# Edits to a nanobody directed against an HPr family phosphocarrier protein

The target is an HPr family phosphocarrier protein from Bacillota.

Target sequence: MVSFDYKIKDSMGLHARPVGIMVKASAPYKHTKVTVTHNGASADGKRMFAILGLQVNQGETISVSVEGENEQELADAIRGIFQSENL

Starting nanobody, numbered sequentially along the chain: QVQLVESGGGLVQAGGSLTLSCVASGRTGSIDAMGWFRQAPGKEREFVAAIFTLVGETNYADSVKGRFTISRDDAKNTVYLQMNSLKPEETAVYYCAAATHYNAYFSASSWSYWGQGTQVTVSS

Predicted complex (target, then binder):
């Protein structure tokens, strides 16, 4: 299992555009689980409505955990997406 | 900005079906989600269904699950709501809505653009 924390700097918080790119990038990894956690609440990282339902705002921190086949590759890709989208 | 135009409303008998359409125009590239809300007389506008434009993930109000289907034609910037097994209590004005930079859902206040609405009347 690979996990990392990410502090949201985007003024719109954890919003649909970067989340959608993450979900789309994660879809081919069929044997890998992605979990997004904020303040003890968790969402399936392959489900946009669950992730957006966490309602994470600017300045708040999420934890992303990735477990399964190619977990390091996918975790690195997700972190890269957040950085390139200026999340 | 974004303009939304609904069509397909009308009168239908209970148990019948209707398909609503919503055409988006203008700066549609910024739209993250499209959806449908409805408002019956004297009631607040309520969520019916939504679809995310990038991934196609859908969500439905519990009251319509299994009977309503939202879909999108990317080439036409058009969203459809197929409504089957309609009930008289589903009589309402149905509104198309679009969200940019969407980070919350179910609340009408989270949606940026609205159509003028199309009337659906379900007679018993």

All structures and binding outcomes described here are computed predictions, and none has been measured.

## Trial 1

In the binder, Leu54 to Met in CDR2 is combined with Asn103 to Arg in CDR3. Leu54 rests on the target's helical Gly20 and Ile21, while Asn103 contacts target His15 and hydrogen bonds to the Met12 backbone. With both edits in place, predicted binding rises, and this becomes the best design so far.

Met54 keeps the same partners. Arg103 retains the old contacts, packs against Met12 and adds hydrogen bonds to target Asn57 and the Val56 backbone. Its length may help by bridging two target loops, although the edits are not tested separately.

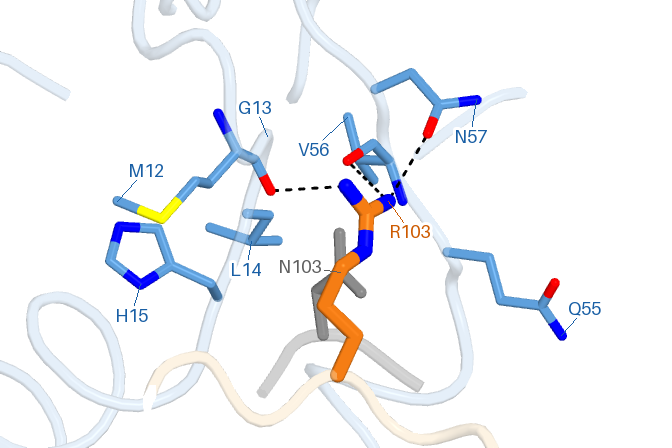
Binder Asn103 to Arg near target Met12, His15, Val56 and Asn57, with the old side chain gray, the new one orange and target residues blue. The close-ups each come from a single predicted structure, whose polar contacts are dashed; some don't hold up in repeat predictions, and the text doesn't count them.

## Trial 2

The binder edits are Phe52 to Trp in CDR2, and Tyr105 to Ile and Phe106 to Leu in CDR3. Phe52 contacts target Ala16, Met48 and Leu52, Tyr105 hydrogen bonds to target Gln55, and Phe106 lies against target Phe49. Modelled binding is worse than that of the best design so far, and the edits are dropped.

Trp52 and Ile105 both reach Phe49, but the Gln55 bond disappears and Leu106 has no lasting contact. The new packing may not repay those losses.

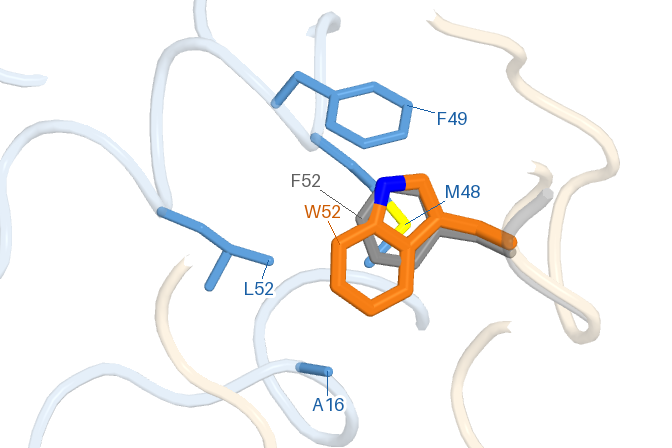
Binder Phe52 to Trp beside target Ala16, Met48, Phe49 and Leu52.

## Trial 3

The single binder edit is Tyr102 to Arg in CDR3. The tyrosine packs against target Leu52, and its backbone hydrogen bonds to that of target Ala16. The predicted effect is a looser hold on the target, so tyrosine stays.

Arg102 only grazes target His15, Ala16 and Leu52, and the backbone bond is lost. A flexible, charged side chain probably sits poorly on this nonpolar patch, where a ring can help position the main chain.

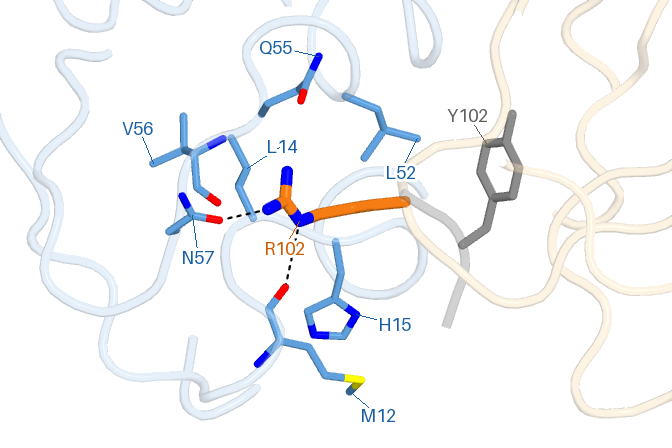
Binder Tyr102 to Arg near target His15, Leu52 and Gln55.

## Trial 4

Binder Phe52 to Trp and Phe106 to Leu return, now with Asn59 to Leu in CDR2. Phe52 touches target Ala16, Met48 and Leu52, and the other two residues touch target Phe49. The computed ranking places this variant far below the best design so far, which is retained.

Trp52 adds Phe49 and Leu59 keeps it, but Leu106 disengages and binder Arg103 loses its bond to target Val56. The two edits shared with Trial 2 are plausible culprits, though neither is isolated.

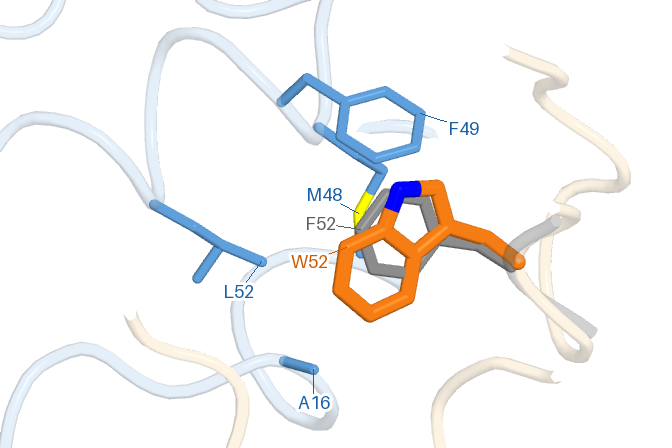
Binder Phe52 to Trp among target Ala16, Met48, Phe49 and Leu52.

## Trial 5

Met54 to Gln and Val55 to Met alter neighbors in the binder's CDR2. Met54 lies on target Gly20 and Ile21, and Val55 on target Gly20 and Met48. Under these edits, expected affinity goes down sharply, and neither is kept.

Gln54 merely brushes target Gly20 and Lys24. Met55 reaches target Val23, Lys24 and Met48, and binder Ala104 gains contact with target Gln55. Glycine leaves a helix surface open to close packing, and losing that fit at Gly20 may outweigh the additions.

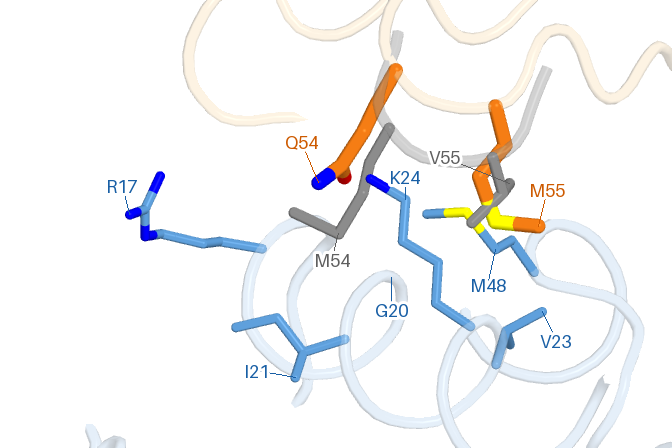
Binder Val55 to Met and Met54 to Gln near target Gly20, Ile21, Val23, Lys24 and Met48.

## Trial 6

The binder receives Asp32 to Pro in CDR1, Val55 to Ile and Phe106 to Val. Asp32 contacts target Ala16, Val55 contacts target Gly20 and Met48, and Phe106 contacts target Phe49. With these edits in place, predicted binding falls steeply, and they are discarded.

The variant cannot be placed reliably on the target, so contacts cannot explain the result. Proline might distort CDR1, but any of the edits could contribute.

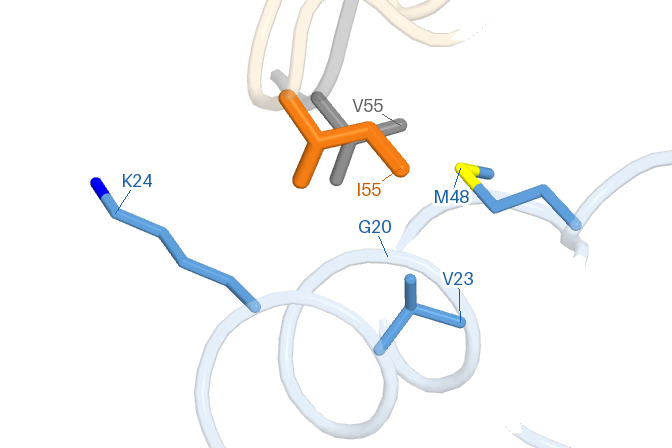
Binder Val55 to Ile with target Gly20, Val23, Lys24 and Met48.

## Trial 7

Binder Phe52 to Ile replaces the ring lying against target Ala16, Met48 and Leu52. Modelled binding is far better than that of the best design so far, and the edit is carried forward.

Ile52 packs against target Met48 and Phe49, and binder Tyr102 now also reaches Phe49, although binder Arg103 loses its bond to target Met12. A compact, branched side chain plausibly lets CDR2 and CDR3 settle more closely around this hydrophobic patch. That reading also fits the poorer results of both variants carrying the bulkier Trp52.

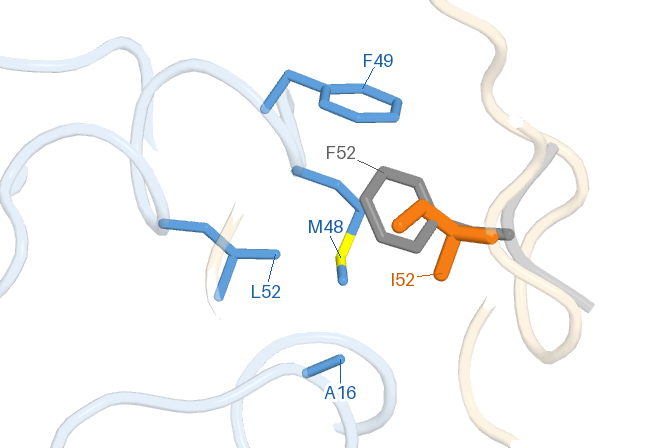
Binder Phe52 to Ile beside target Ala16, Met48, Phe49 and Leu52.

## Trial 8

The binder edits are Asp32 to Tyr, Arg103 to Leu and Phe106 to Asp. Asp32 touches target Ala16 and now forms a salt bridge with Arg17. Arg103 engages target His15, Val56 and Asn57, and Phe106 meets target Phe49. The predicted effect is a much looser hold, and the edits are dropped.

No dependable binding arrangement emerges. On chemical grounds, the edits remove a charge pair and side-chain hydrogen bonding, and put a charge where a ring was packed, any of which could be costly.

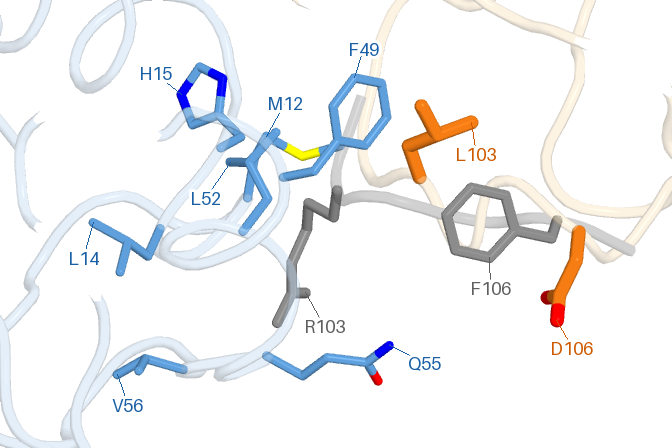
Binder Arg103 to Leu and Phe106 to Asp, with the variant superimposed on the earlier design's pose, near target His15, Phe49 and Val56.

## Trial 9

Binder Ser30 to Thr in CDR1 and Ala50 to Ser in CDR2 accompany Tyr102 to Trp. Ser30 grazes target Arg17, Ala50 contacts target Phe49, and Tyr102 bonds to target Ala16 while covering Phe49 and Leu52. The computed ranking puts the variant far below the best design so far, and it is set aside.

Thr30 has no stable contact and Ser50 scarcely meets Phe49. Trp102 keeps Leu52 but shifts toward target His15 and Gln55, losing the backbone bond. Binder Gly29 and Asp32 both lose their links to Arg17, suggesting a disturbance across several loops.

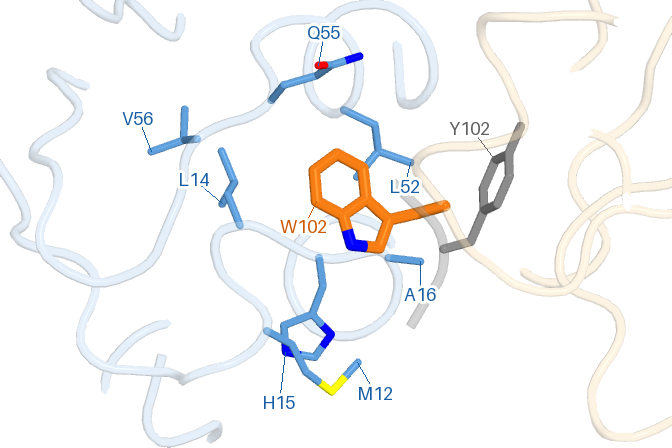
Binder Tyr102 to Trp near target His15, Ala16, Leu52 and Gln55.

## Trial 10

Thr100 to Val and Tyr102 to Phe both lie in the binder's CDR3. Thr100 has no persistent target contact, whereas Tyr102 engages target Ala16, Phe49 and Leu52. Under this pair, expected affinity goes down markedly, and neither edit is kept.

Val100 stays off the target, and Phe102 preserves the backbone bond and packing. Elsewhere, contacts with target Met12 and Phe49 are gained, but binder Gly29 and Asp32 lose their bonds to target Arg17, and binder Ala104 leaves Leu52. The cost may therefore arise indirectly, through loop positioning.

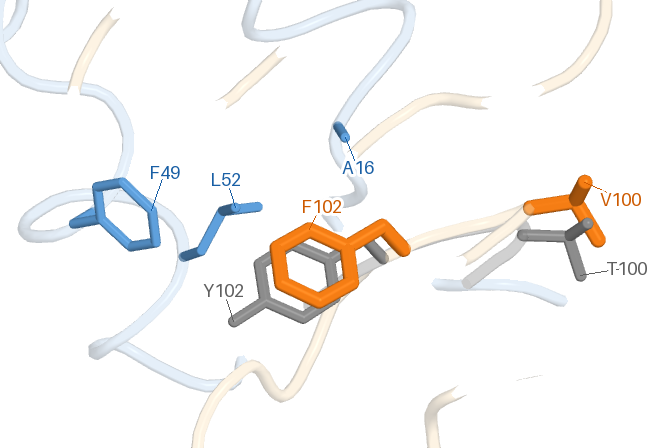
Binder Tyr102 to Phe and Thr100 to Val with target Ala16, Phe49 and Leu52.

## Trial 11

Binder Ile52 to Leu is paired with Tyr102 to Pro. Ile52 contacts target Met48 and Phe49, and Tyr102 contacts target Ala16, Phe49 and Leu52. With both in place, predicted binding falls a long way, and the pair is discarded.

Binder Leu52 keeps both partners and adds target Leu52, which Pro102 only skims. Proline lacks an amide hydrogen and constrains the chain, which may explain the lost Ala16 bond. The CDR1 bonds to target Arg17 also vanish, and scattered new contacts apparently do not compensate.

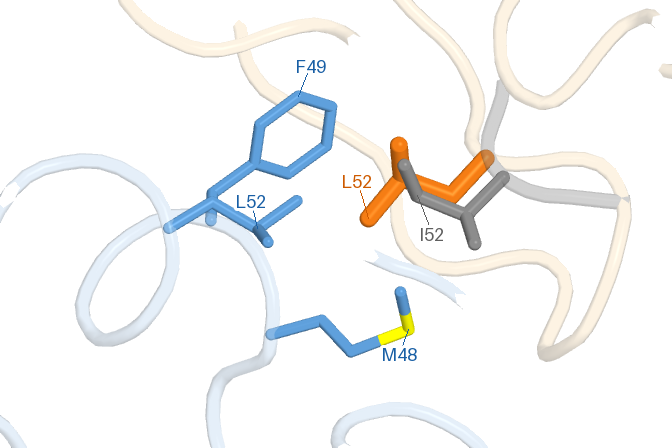
Binder Ile52 to Leu beside target Met48, Phe49 and Leu52.

## Trial 12

Binder Thr58 to Ser trims a CDR2 residue that only brushes target Phe49. Modelled binding is about on par with that of the best design so far, which keeps its threonine.

Ser58 makes the same marginal contact, suggesting that the missing methyl group contributes little to the interface.

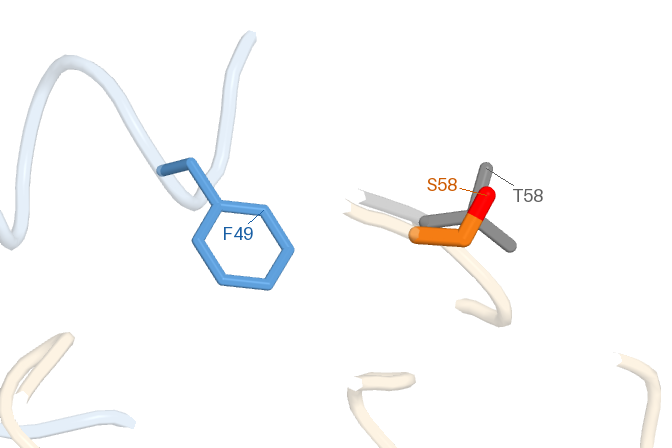
Binder Thr58 to Ser near target Phe49.

## Trial 13

The binder edits are Ser30 to Ile, Asp32 to Asn and Tyr102 to Phe. Ser30 grazes target Arg17, Asp32 pairs with that arginine and touches target Ala16, and Tyr102 engages target Ala16, Phe49 and Leu52. The predicted hold is much looser, and the edits are dropped.

Phe102 again preserves the backbone bond and packing. Ile30 makes no lasting contact, neutral Asn32 cannot form the salt bridge, and binder Gly29 and Met54 also lose Arg17. Weakened engagement of this arginine is a likely contributor.

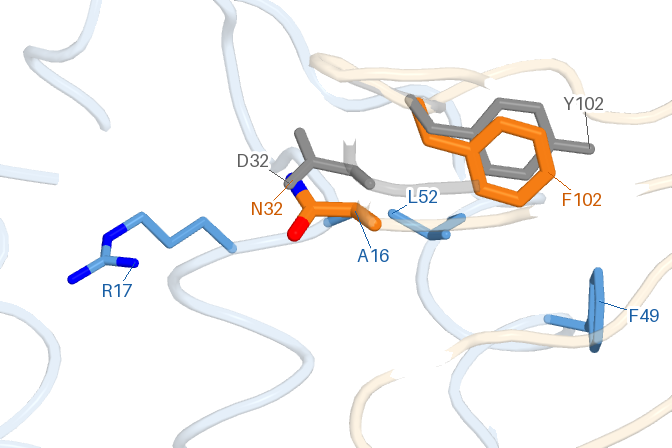
Binder Tyr102 to Phe and Asp32 to Asn with target Ala16, Arg17, Phe49 and Leu52.

## Trial 14

His101 to Gly, Tyr102 to Phe and Tyr105 to Ser alter the binder's CDR3. His101 rests on target Met12, Tyr102 engages target Ala16, Phe49 and Leu52, and Tyr105 now has no stable partner. The computed ranking places this variant above the best design so far, and all three edits are carried forward.

Gly101 only skims target Met12 and His15, and Ser105 remains off the target. Phe102 keeps the earlier contacts and adds packing against Ala16. Binder Arg103 regains its Met12 bond, while binder Ala50 leaves Phe49. Unlike in Trials 10 and 13, phenylalanine arrives with the bonds to target Arg17 intact, which may explain the difference, though no single edit can be credited.

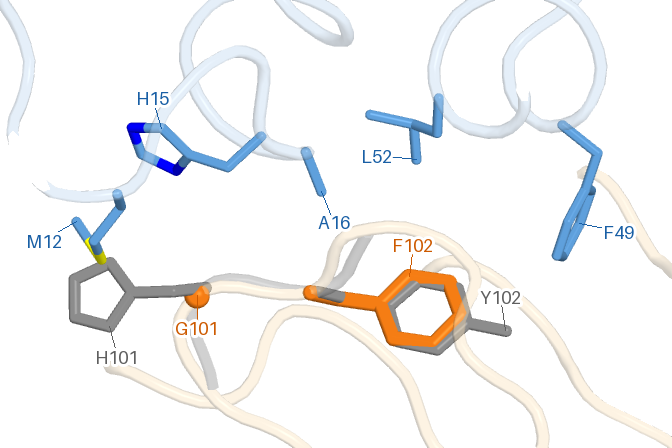
Binder Tyr102 to Phe and His101 to Gly near target Met12, His15, Ala16, Phe49 and Leu52.

## Trial 15

Binder Ser30 to Phe is combined with Glu57 to Asp in CDR2. Ser30 lightly touches target Arg17, while Glu57 lies along target Arg47, Met48 and Phe49, hydrogen bonding to the backbones of the last two. Under these edits, expected affinity goes down steeply, and both are rejected.

Phe30 remains marginal. Asp57 keeps both hydrogen bonds and forms a salt bridge with Arg47, while binder Met54 loses Arg17. The contacts do not readily explain so large a drop, although the shorter acid might pull CDR2 out of position.

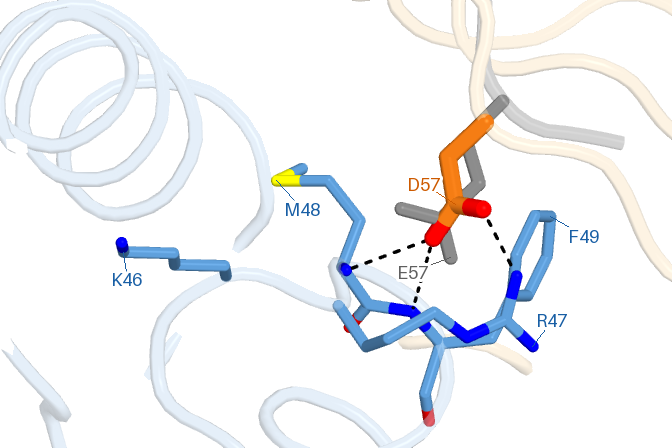
Binder Glu57 to Asp beside target Lys46, Arg47, Met48 and Phe49.

## Trial 16

The binder receives Asp32 to Tyr and Phe102 to Asn. Asp32 contacts target Ala16 and Arg17, and Phe102 contacts target Ala16, Phe49 and Leu52. With these edits in place, predicted binding falls heavily, and neither is kept.

Tyr32 packs against Ala16 and Leu52 without the salt bridge. Asn102 moves to target Met12 and His15, giving up the backbone bond. CDR2 gains hydrogen bonds to target Lys24 and Arg47 but sheds packing, suggesting that new polar contacts cannot replace the original fit.

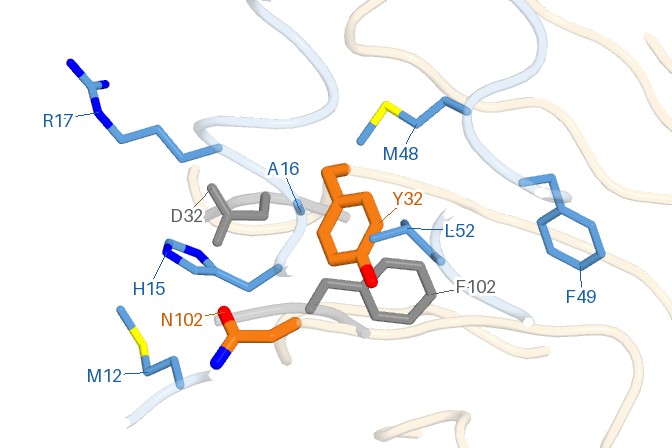
Binder Phe102 to Asn and Asp32 to Tyr near target Met12, His15, Ala16, Arg17 and Leu52.

## Trial 17

The binder edits are Asn59 to Ala, Phe102 to Trp and Arg103 to Gln. Asn59 touches target Phe49, Phe102 covers target Ala16, Phe49 and Leu52, and Arg103 engages target Met12, His15 and Gln55 through Asn57. Modelled binding is far worse than that of the best design so far, which stands.

Ala59 still touches Phe49. Trp102 keeps the backbone bond but packs only against Phe49. Gln103 bonds to the backbones of target Leu14 and Val56, losing the bonds to Met12, Gln55 and Asn57. Reduced packing and a sparser polar network probably both contribute.

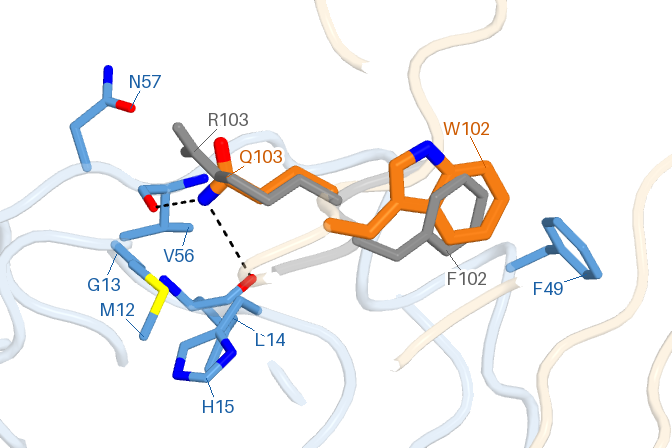
Binder Arg103 to Gln and Phe102 to Trp near target Met12, Leu14, His15, Phe49, Val56 and Asn57.

## The overall best design and what the predictions favor

The best design is that of Trial 14, with a confidently modelled interface and predicted binding far better than the starting nanobody's. It carries Phe52 to Ile, Leu54 to Met, His101 to Gly, Tyr102 to Phe, Asn103 to Arg and Tyr105 to Ser.

Final sequence: QVQLVESGGGLVQAGGSLTLSCVASGRTGSIDAMGWFRQAPGKEREFVAAIITMVGETNYADSVKGRFTISRDDAKNTVYLQMNSLKPEETAVYYCAAATGFRASFSASSWSYWGQGTQVTVSS

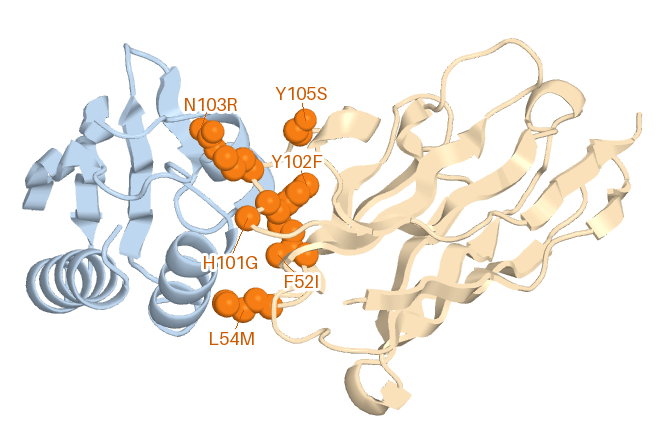
The whole final complex, with the target pale blue, the binder pale orange and side chains that differ from the start as orange spheres.

The predictions favor close nonpolar packing around target Met48, Phe49 and Leu52. The binder supplies compact Ile52, the only edit shown to help by itself, a phenylalanine or tyrosine at position 102 with its backbone bonded to target Ala16, and Phe106. Hydrophobic binder Met54 and Val55 cover the target helix around Gly20.

Around this core, the favored binder residues are polar. Asp32 and the Gly29 backbone engage target Arg17, Glu57 bonds to the backbones of target Met48 and Phe49, and the long Arg103 spans the target loops bearing Met12 and Val56. Small residues are tolerated at binder positions 58, 101 and 105.

The predictions disfavor arginine at binder position 102. With less certainty, because the edits come in groups, they also disfavor tryptophan at 52 or 102, proline or asparagine at 102, a shorter acid at 57, and replacing Asp32, Arg103 or Phe106.